Minibinder changes against a bacterial plasmid stabilization protein, trial by trial

The target is a plasmid stabilization protein from Bacteria.

Target sequence: MNIEFTKRFRKEFHQLANIGNLAVLVNNAIENILTAKTVSEIKNLKKMTGYKDYYRIRVGSYRIGVKIVNSTVIFSVFDHRKDIYKRFP
Starting binder, 81 residues: QNEFDEDGRYRPAPGSKVGKIQAKFRAELRKLKKKGGKELRADLLQIQLSQLKQIDEDSISDAEANAIIIALIRIALKELQ

Predicted complex (target, then binder):
């Protein structure tokens, strides 16, 4: 599947990427999506209840907020699991 | 702008900002592989992160930024196989 990154995600990734093994976990998630042919092949993915096309991906104690449309996964936010739902979607 | 190859992989134009970042990253990887070491995976990921942090997000398009991130990840993962 295809990937796009919002400016918000890129900024948050740069701020958080030094935390523990987080950069590795994000890189593995990106590779999984690049090789996946369908949404069901994406690991650690959960649908955001009450929202169409919005999901979250678990990476350690953090979450990637994504929108999935037309075989494209749009990385929109990157935040701690306790904070991700406050501003995403 | 930049082109995709026959496998759908992003191939930036020579001399472009993205192409220069990729070339610098490949050069750093060659130096690291020549030295060797038991922490090669961690060292490669630190170089990748350092290159990503040097990107001025305001000086490149969103398409270029996305292409750089994906390209550096694919290069690093190939070297870690």
């Amino acid at each position: 599947m295809n990937i796009e990154f919002t400016k918000r995600f890129r900024k948050e990734f740069h701020q958080l990427a030094n935390i523990g093994n987080l950069a590795v976990l994000v890189n593995n998630a990106i590779e999984n999506i690049l090789t996946a042919k369908t949404v069901s092949e994406i690991k650690n993915l959960k649908k955001m209840t009450g929202y169409k096309d919005y999901y979250r991906i678990r990476v350690g104690s953090y979450r990637i907020g994504v929108k999935i449309v037309n075989s494209t996964v749009i990385f929109s936010v990157f935040d701690h699991r306790k904070d991700i739902y406050k501003r995403f979607p | 702008q930049n082109e995709f190859d026959e496998d759908g992989r992003y191939r930036p134009a020579p001399g472009s900002k993205v192409g220069k970042i990729q070339a610098k990253f490949r050069a750093e990887l060659r130096k690291l592989k020549k030295k060797g070491g038991k922490e090669l995976r961690a060292d490669l990921l630190q170089i990748q992160l350092s290159q990503l942090k040097q990107i001025d997000e305001d000086s490149i398009s969103d398409a270029e930024a996305n292409a750089i991130i994906i390209a550096l990840i694919r290069i690093a993962l190939k070297e870690l196989q």

Nobody has made or tested any binder described here; the structures and the outcomes alike are computed, so every effect on binding is a prediction.

1. The first trial changed one residue of the starting binder, which was the working design at this point. The change was Q48L, in helix 2, swapping a polar side chain for a greasy one of similar size. The model could not place the starting binder on the target with any confidence, so there were no dependable contacts to list for Q48. Summary for Q48L: a neutral change, as predicted, and the working design stayed as it was. L48 had no trustworthy placement either, so the contacts can't say why.

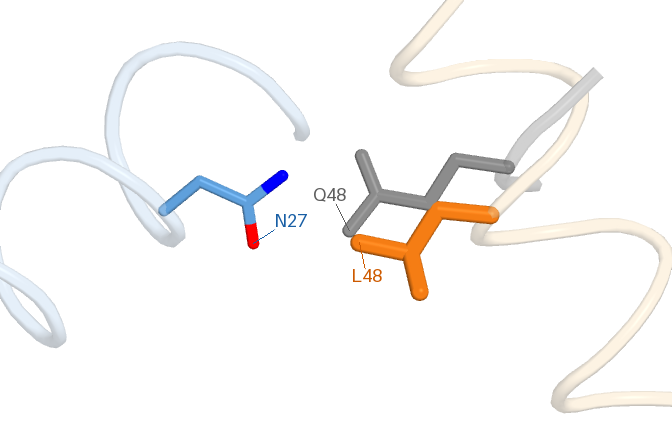
Close-up of Q48L, with the old side chain in gray, the new one in orange and the target's N27 in blue. Here and below, any dashes link polar atoms that lie close in one sampled model; the text follows the consensus of the predictions, so the two can differ.

2. Next came L49A, one position along in helix 2, which cut a large hydrophobic side chain down to a single methyl group. As before, there was no reliable placement from which to read what L49 touched. With L49A, the predicted affinity of the binder for the target stayed about where it was, and the change was not kept. A49 had no dependable contacts, so this result says little about what position 49 needs.

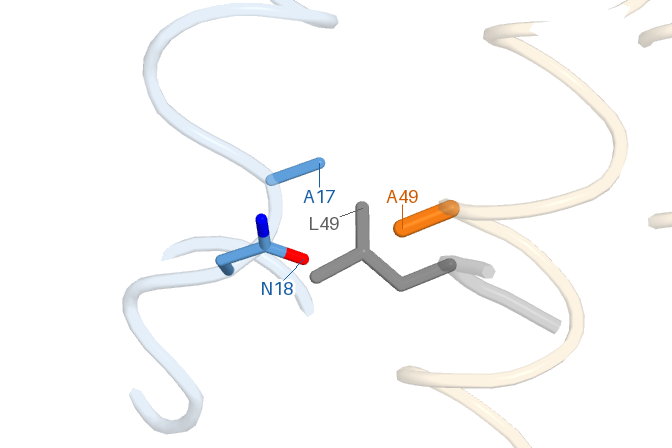
Close-up of L49A, with the target's A17 and N18.

3. This trial made two changes in helix 3, N66D and L77N. The first put a negative charge where there had been a neutral amide, and the second replaced a hydrophobic side chain with a polar one. Neither old residue had a dependable contact to report. Grafting N66D and L77N onto the working design was predicted to loosen its grip on the target, so both were dropped. The new residues had no confident placement. Since the two changes came together, the setback can't be pinned on either one.

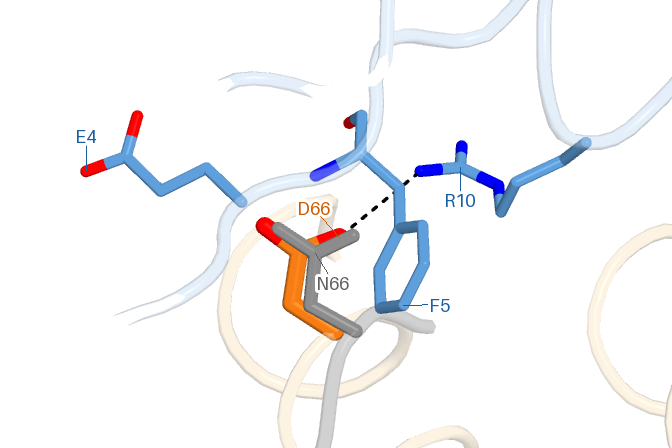
Close-up of N66D, with the target's E4, F5 and R10.

4. I73A, also in helix 3, trimmed a bulky branched side chain to a small one. What I73 had been touching was again unknown. Per the model, I73A probably enhances recognition of the target, and by a large margin, so it was carried forward. The binder now had a confident placement, with A73 resting against the target's N27 and I30, both on a target helix. A likely reason is size: a small residue may let the two surfaces come together where isoleucine was too bulky.

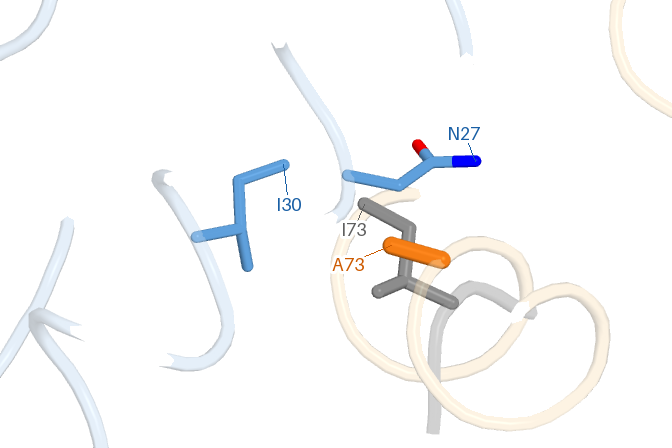
Close-up of I73A, with the target's N27 and I30.

5. With A73 in the working design, the next change was I69V, one carbon shorter, in helix 3. I69 sat against the target's F5, on a strand, and R10, on a helix. Summary for I69V: a neutral change by prediction, and it was not kept. V69 touched the same two target residues. Valine and isoleucine are both branched and hydrophobic, which probably explains why so little moved.

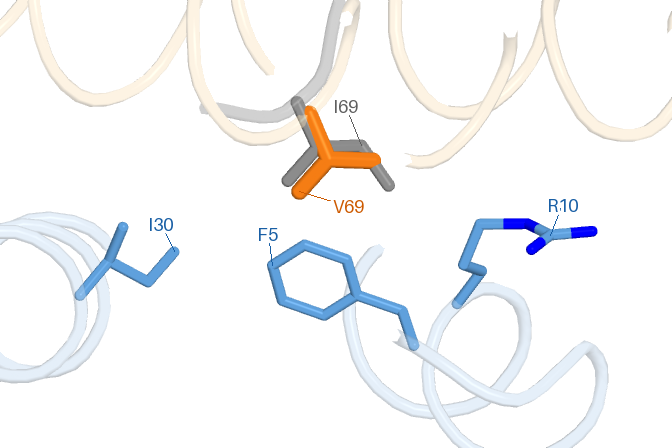
Close-up of I69V, with the target's F5, R10 and I30.

6. L77T went into helix 3, nearer the end of the chain. L77 lay against the target's N27, N28 and E31, a rather polar patch for a leucine. With L77T, the predicted affinity of the binder for the target stayed about where it was, and L77 was retained. T77 made only slight contact with N27 and N28 and none with E31. The smaller side chain gave up contact at no predicted cost, which suggests that leucine's bulk was earning little here.

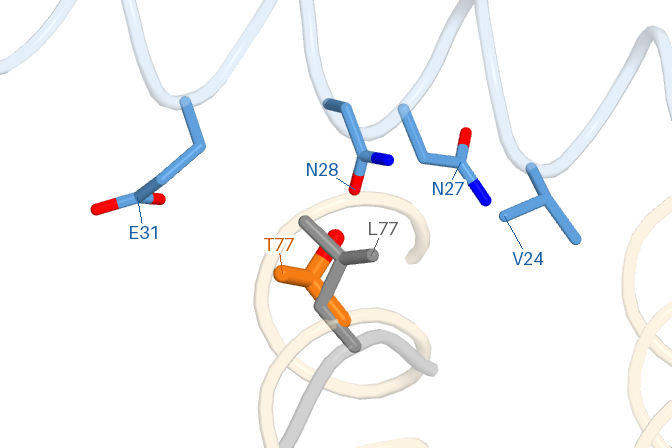
Close-up of L77T, with the target's V24, N27, N28 and E31.

7. L80K placed a positive charge next to the binder's last residue. L80 had no more than a light touch on the target's V24. Grafting L80K onto the working design was predicted to loosen its grip on the target, and the change was rejected. K80 touched V24 just as lightly, while a hydrogen bond between the binder's Q46 and the target's N18 disappeared. A charged side chain gains little beside a hydrophobic valine, which may be part of the reason.

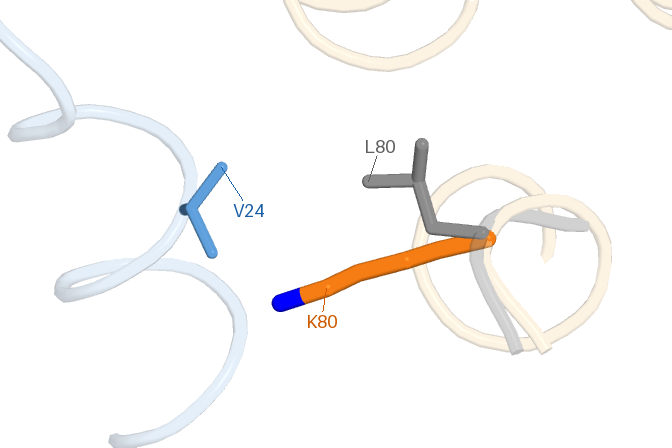
Close-up of L80K, with the target's V24.

8. Two changes were made together: L52I in helix 2 and A65N in helix 3. L52 was packed against the target's F13, and A65 against its R10. Per the model, the pair L52I and A65N probably impairs recognition of the target, so neither was kept. I52 and N65 still met the same target residues as before. The binder's L49 picked up contact with F13, and the hydrogen bond from Q46 to the target's N18 was lost. The listed contacts don't settle the cause, and the two changes can't be separated.

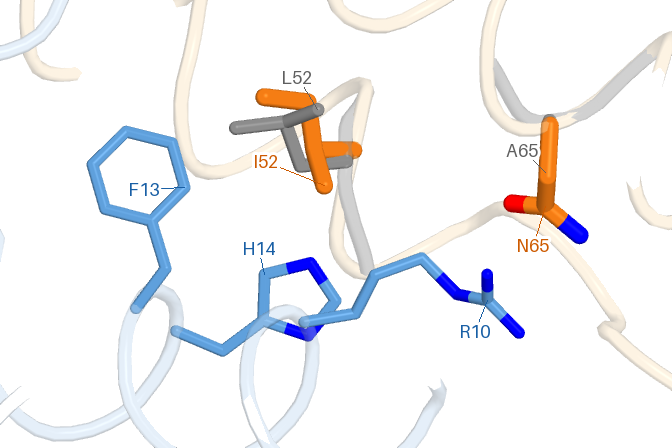
Close-up of L52I and A65N, with the target's R10, F13 and H14.

9. L49M returned to helix 2, exchanging leucine for a longer, unbranched hydrophobic side chain. L49 had been touching the target's A17 and N18. Summary for L49M: an improvement by prediction, and M49 joined the working design. M49 reached F13, H14 and A17 on the target. Its length and flexibility may have helped it meet the aromatic F13. The hydrogen bond between Q46 and the target's N18 vanished here too, so losing it evidently doesn't doom a design in the model.

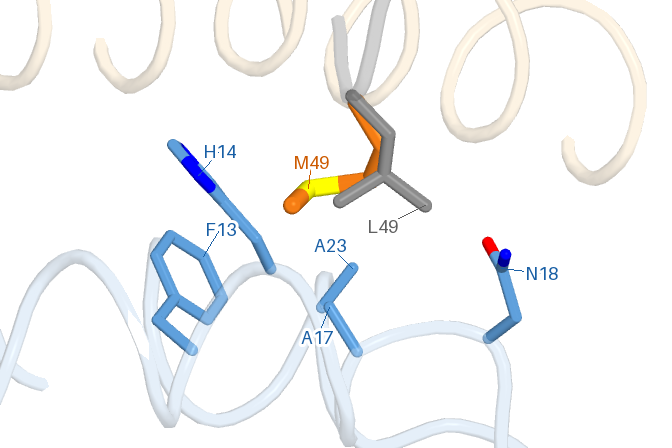
Close-up of L49M, with the target's F13, H14, A17, N18 and A23.

10. E57D, in the loop before helix 3, came together with I70L, in that helix. E57 formed a salt bridge with the target's R10, and I70 packed against its F5. With E57D and I70L, the predicted affinity of the binder for the target fell a long way, and both were discarded. D57 had no steady contact with the target, although L70 touched more than I70 had: I3, F5 and L34. Aspartate carries the same charge on a shorter side chain, so it may have fallen short of R10. How much of the drop belongs to I70L is unknown.

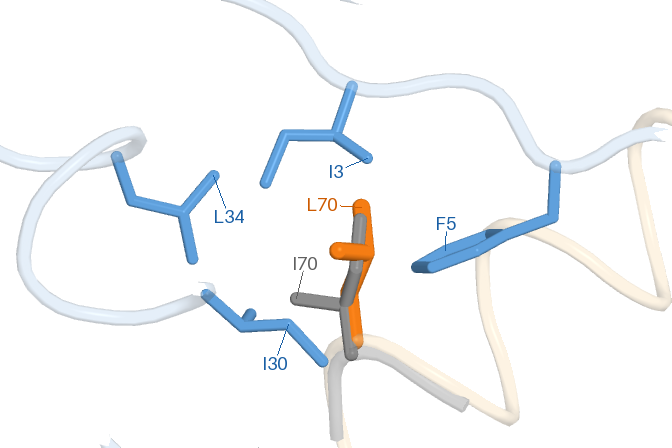
Close-up of I70L, with the target's I3, F5, I30 and L34.

11. Another pair followed, M49A in helix 2 and R74Y in helix 3. M49 packed against the target's F13, H14 and A17, while R74 had a salt bridge with the target's E31 and also lay against L34. Grafting M49A and R74Y onto the working design was predicted to loosen its grip on the target, and neither was kept. A49 kept only A17, and Y74 kept only L34, though the binder's L52 gained contact with H14. Tyrosine has no charge to pair with E31, and alanine offers little surface, so either change could have contributed.

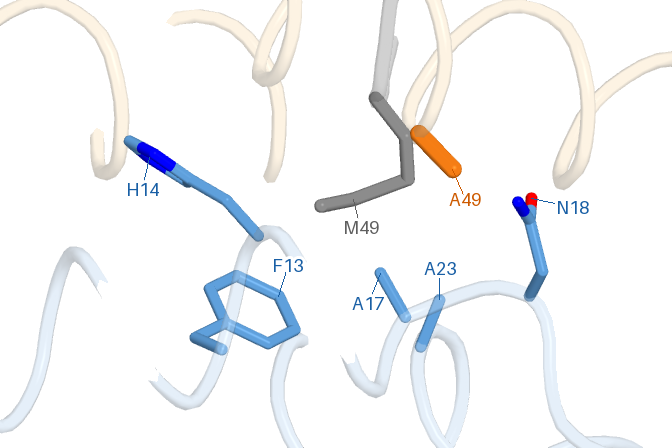
Close-up of M49A, with the target's F13, H14, A17, N18 and A23.

12. A73Y put a large aromatic side chain at the position where alanine touched the target's N27 and I30. Per the model, A73Y probably impairs recognition of the target, and severely, so A73 stayed. Y73 still packed on both residues and even gained a hydrogen bond to N27, but the whole binder shifted. R41 and K53 of the binder found new polar partners in the target's E31 and N18, and E57 now packed on R10. In exchange, M49 lost A17, L52 lost F13, and R74 lost its salt bridge with E31. The probable reason is bulk: tyrosine seems too large for this spot.

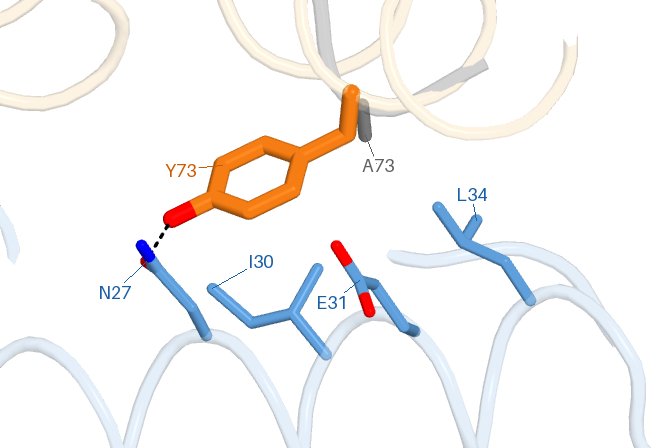
Close-up of A73Y, with the old binder laid onto the new pose and the target's N27, I30, E31 and L34.

13. I69V was tried again, this time with M49 in place. I69 still rested on the target's F5 and R10. Summary for I69V: a neutral change once more by prediction, and I69 remained. V69 kept both contacts. Elsewhere the binder's I70 gained the target's L34, while D62 lost a salt bridge with R10. The close similarity of the two side chains again fits the flat result.

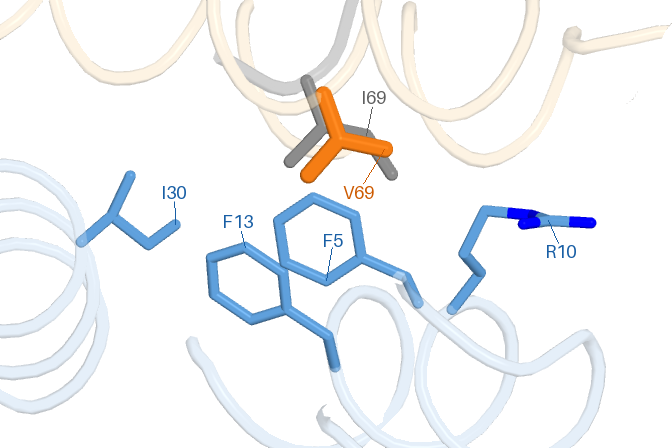
Close-up of I69V, with the target's F5, R10, F13 and I30.

14. A73G removed the last of the side chain at position 73, where alanine packed against the target's N27 and I30. With A73G, the predicted affinity of the binder for the target fell, and alanine was kept. G73 only grazed N27 and lost I30. The binder's D56 gained a salt bridge with R10 and I70 reached L34, yet neither made up the difference. Glycine has no side chain to pack with, and it also tends to loosen a helix; either could be the reason.

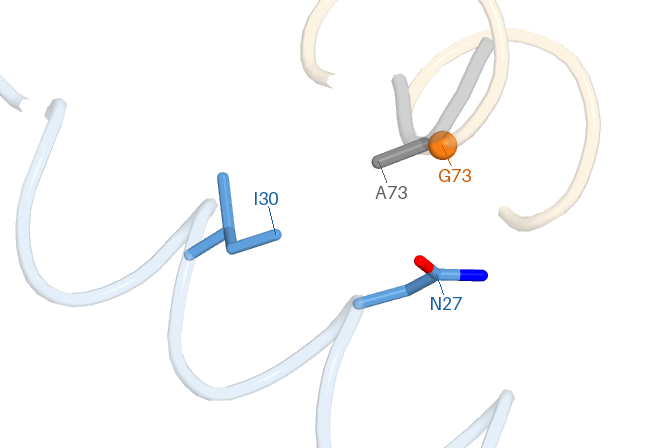
Close-up of A73G, with the target's N27 and I30.

15. L77N was tested by itself on the working design. L77 was still packed against the target's N27, N28 and E31. Grafting L77N onto the working design was predicted to improve its grip on the target, and N77 was carried forward. The side chain of N77 formed a hydrogen bond to the backbone of the target's N27 and packed on that residue, while the binder's L52 lost its contact with F13. A polar side chain probably suits this polar patch better than leucine did.

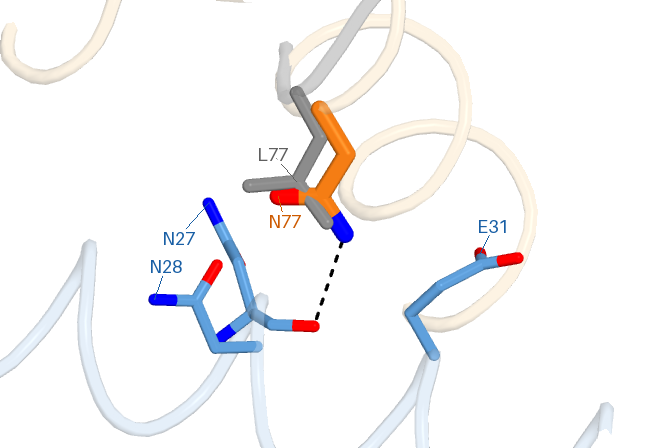
Close-up of L77N, with the target's N27, N28 and E31.

16. I69V came back, now paired with L80S, both in helix 3. I69 packed against the target's F5 and R10, and L80 had no steady contact. Per the model, I69V and L80S together probably enhance recognition of the target, and both were adopted. V69 touched F5, R10 and also F13, while S80 barely met V24. The binder shifted: E57 gained a hydrogen bond to H14, and N66 gained hydrogen bonds to E4 and R10. Contacts from L45 to V24, Q48 to N27 and M49 to F13 were lost. The new polar contacts may explain the gain, but the credit can't be divided between the two changes.

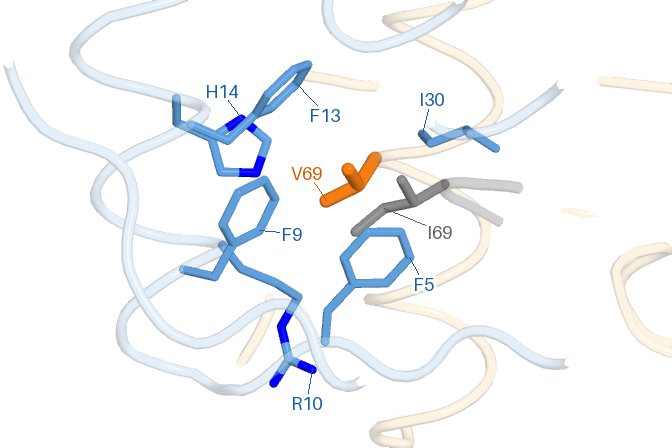
Close-up of I69V, with the target's F5, F9, R10, F13, H14 and I30.

The design from trial 16 was the overall best, predicted to be far better than the starting binder. It carries L49M, I69V, I73A, L77N and L80S.

Final binder: QNEFDEDGRYRPAPGSKVGKIQAKFRAELRKLKKKGGKELRADLLQIQMSQLKQIDEDSISDAEANAIVIALARIANKESQ

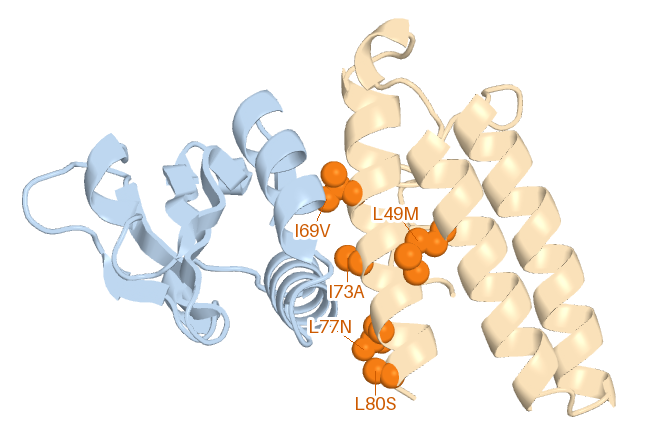
The whole final complex, with the target in pale blue, the binder in pale orange and the side chains that differ from the start as orange spheres.

What does this target want from a binder? The predictions favor a helix 3 that carries most of the interface, helped by the loop before it. Position 73 gave the clearest lesson: keep alanine, because isoleucine, tyrosine and glycine all ranked lower. Position 69 wants a branched hydrophobic side chain against the target's F5 and R10, and valine or isoleucine will do. I70 and L72 add hydrophobic contact with F5 and F13.

Around the target's R10, the predictions favor acidic side chains long enough to reach it. E57 and D62 both pair with it in the final model, and N66 adds hydrogen bonds to R10 and E4. Shortening E57 to aspartate went badly, but only alongside I70L, so that warning is tentative. Near N27, asparagine at 77 looks better than leucine or threonine.

Position 49 favored methionine over leucine when it was tested, though M49 is no longer among the main contacts of the final model. At position 80, avoid lysine; serine was only tried together with I69V, so its own value is open. Above all, avoid bulk at 73, and be wary of judging a change by its contact count, since several changes gained contacts and still ranked worse.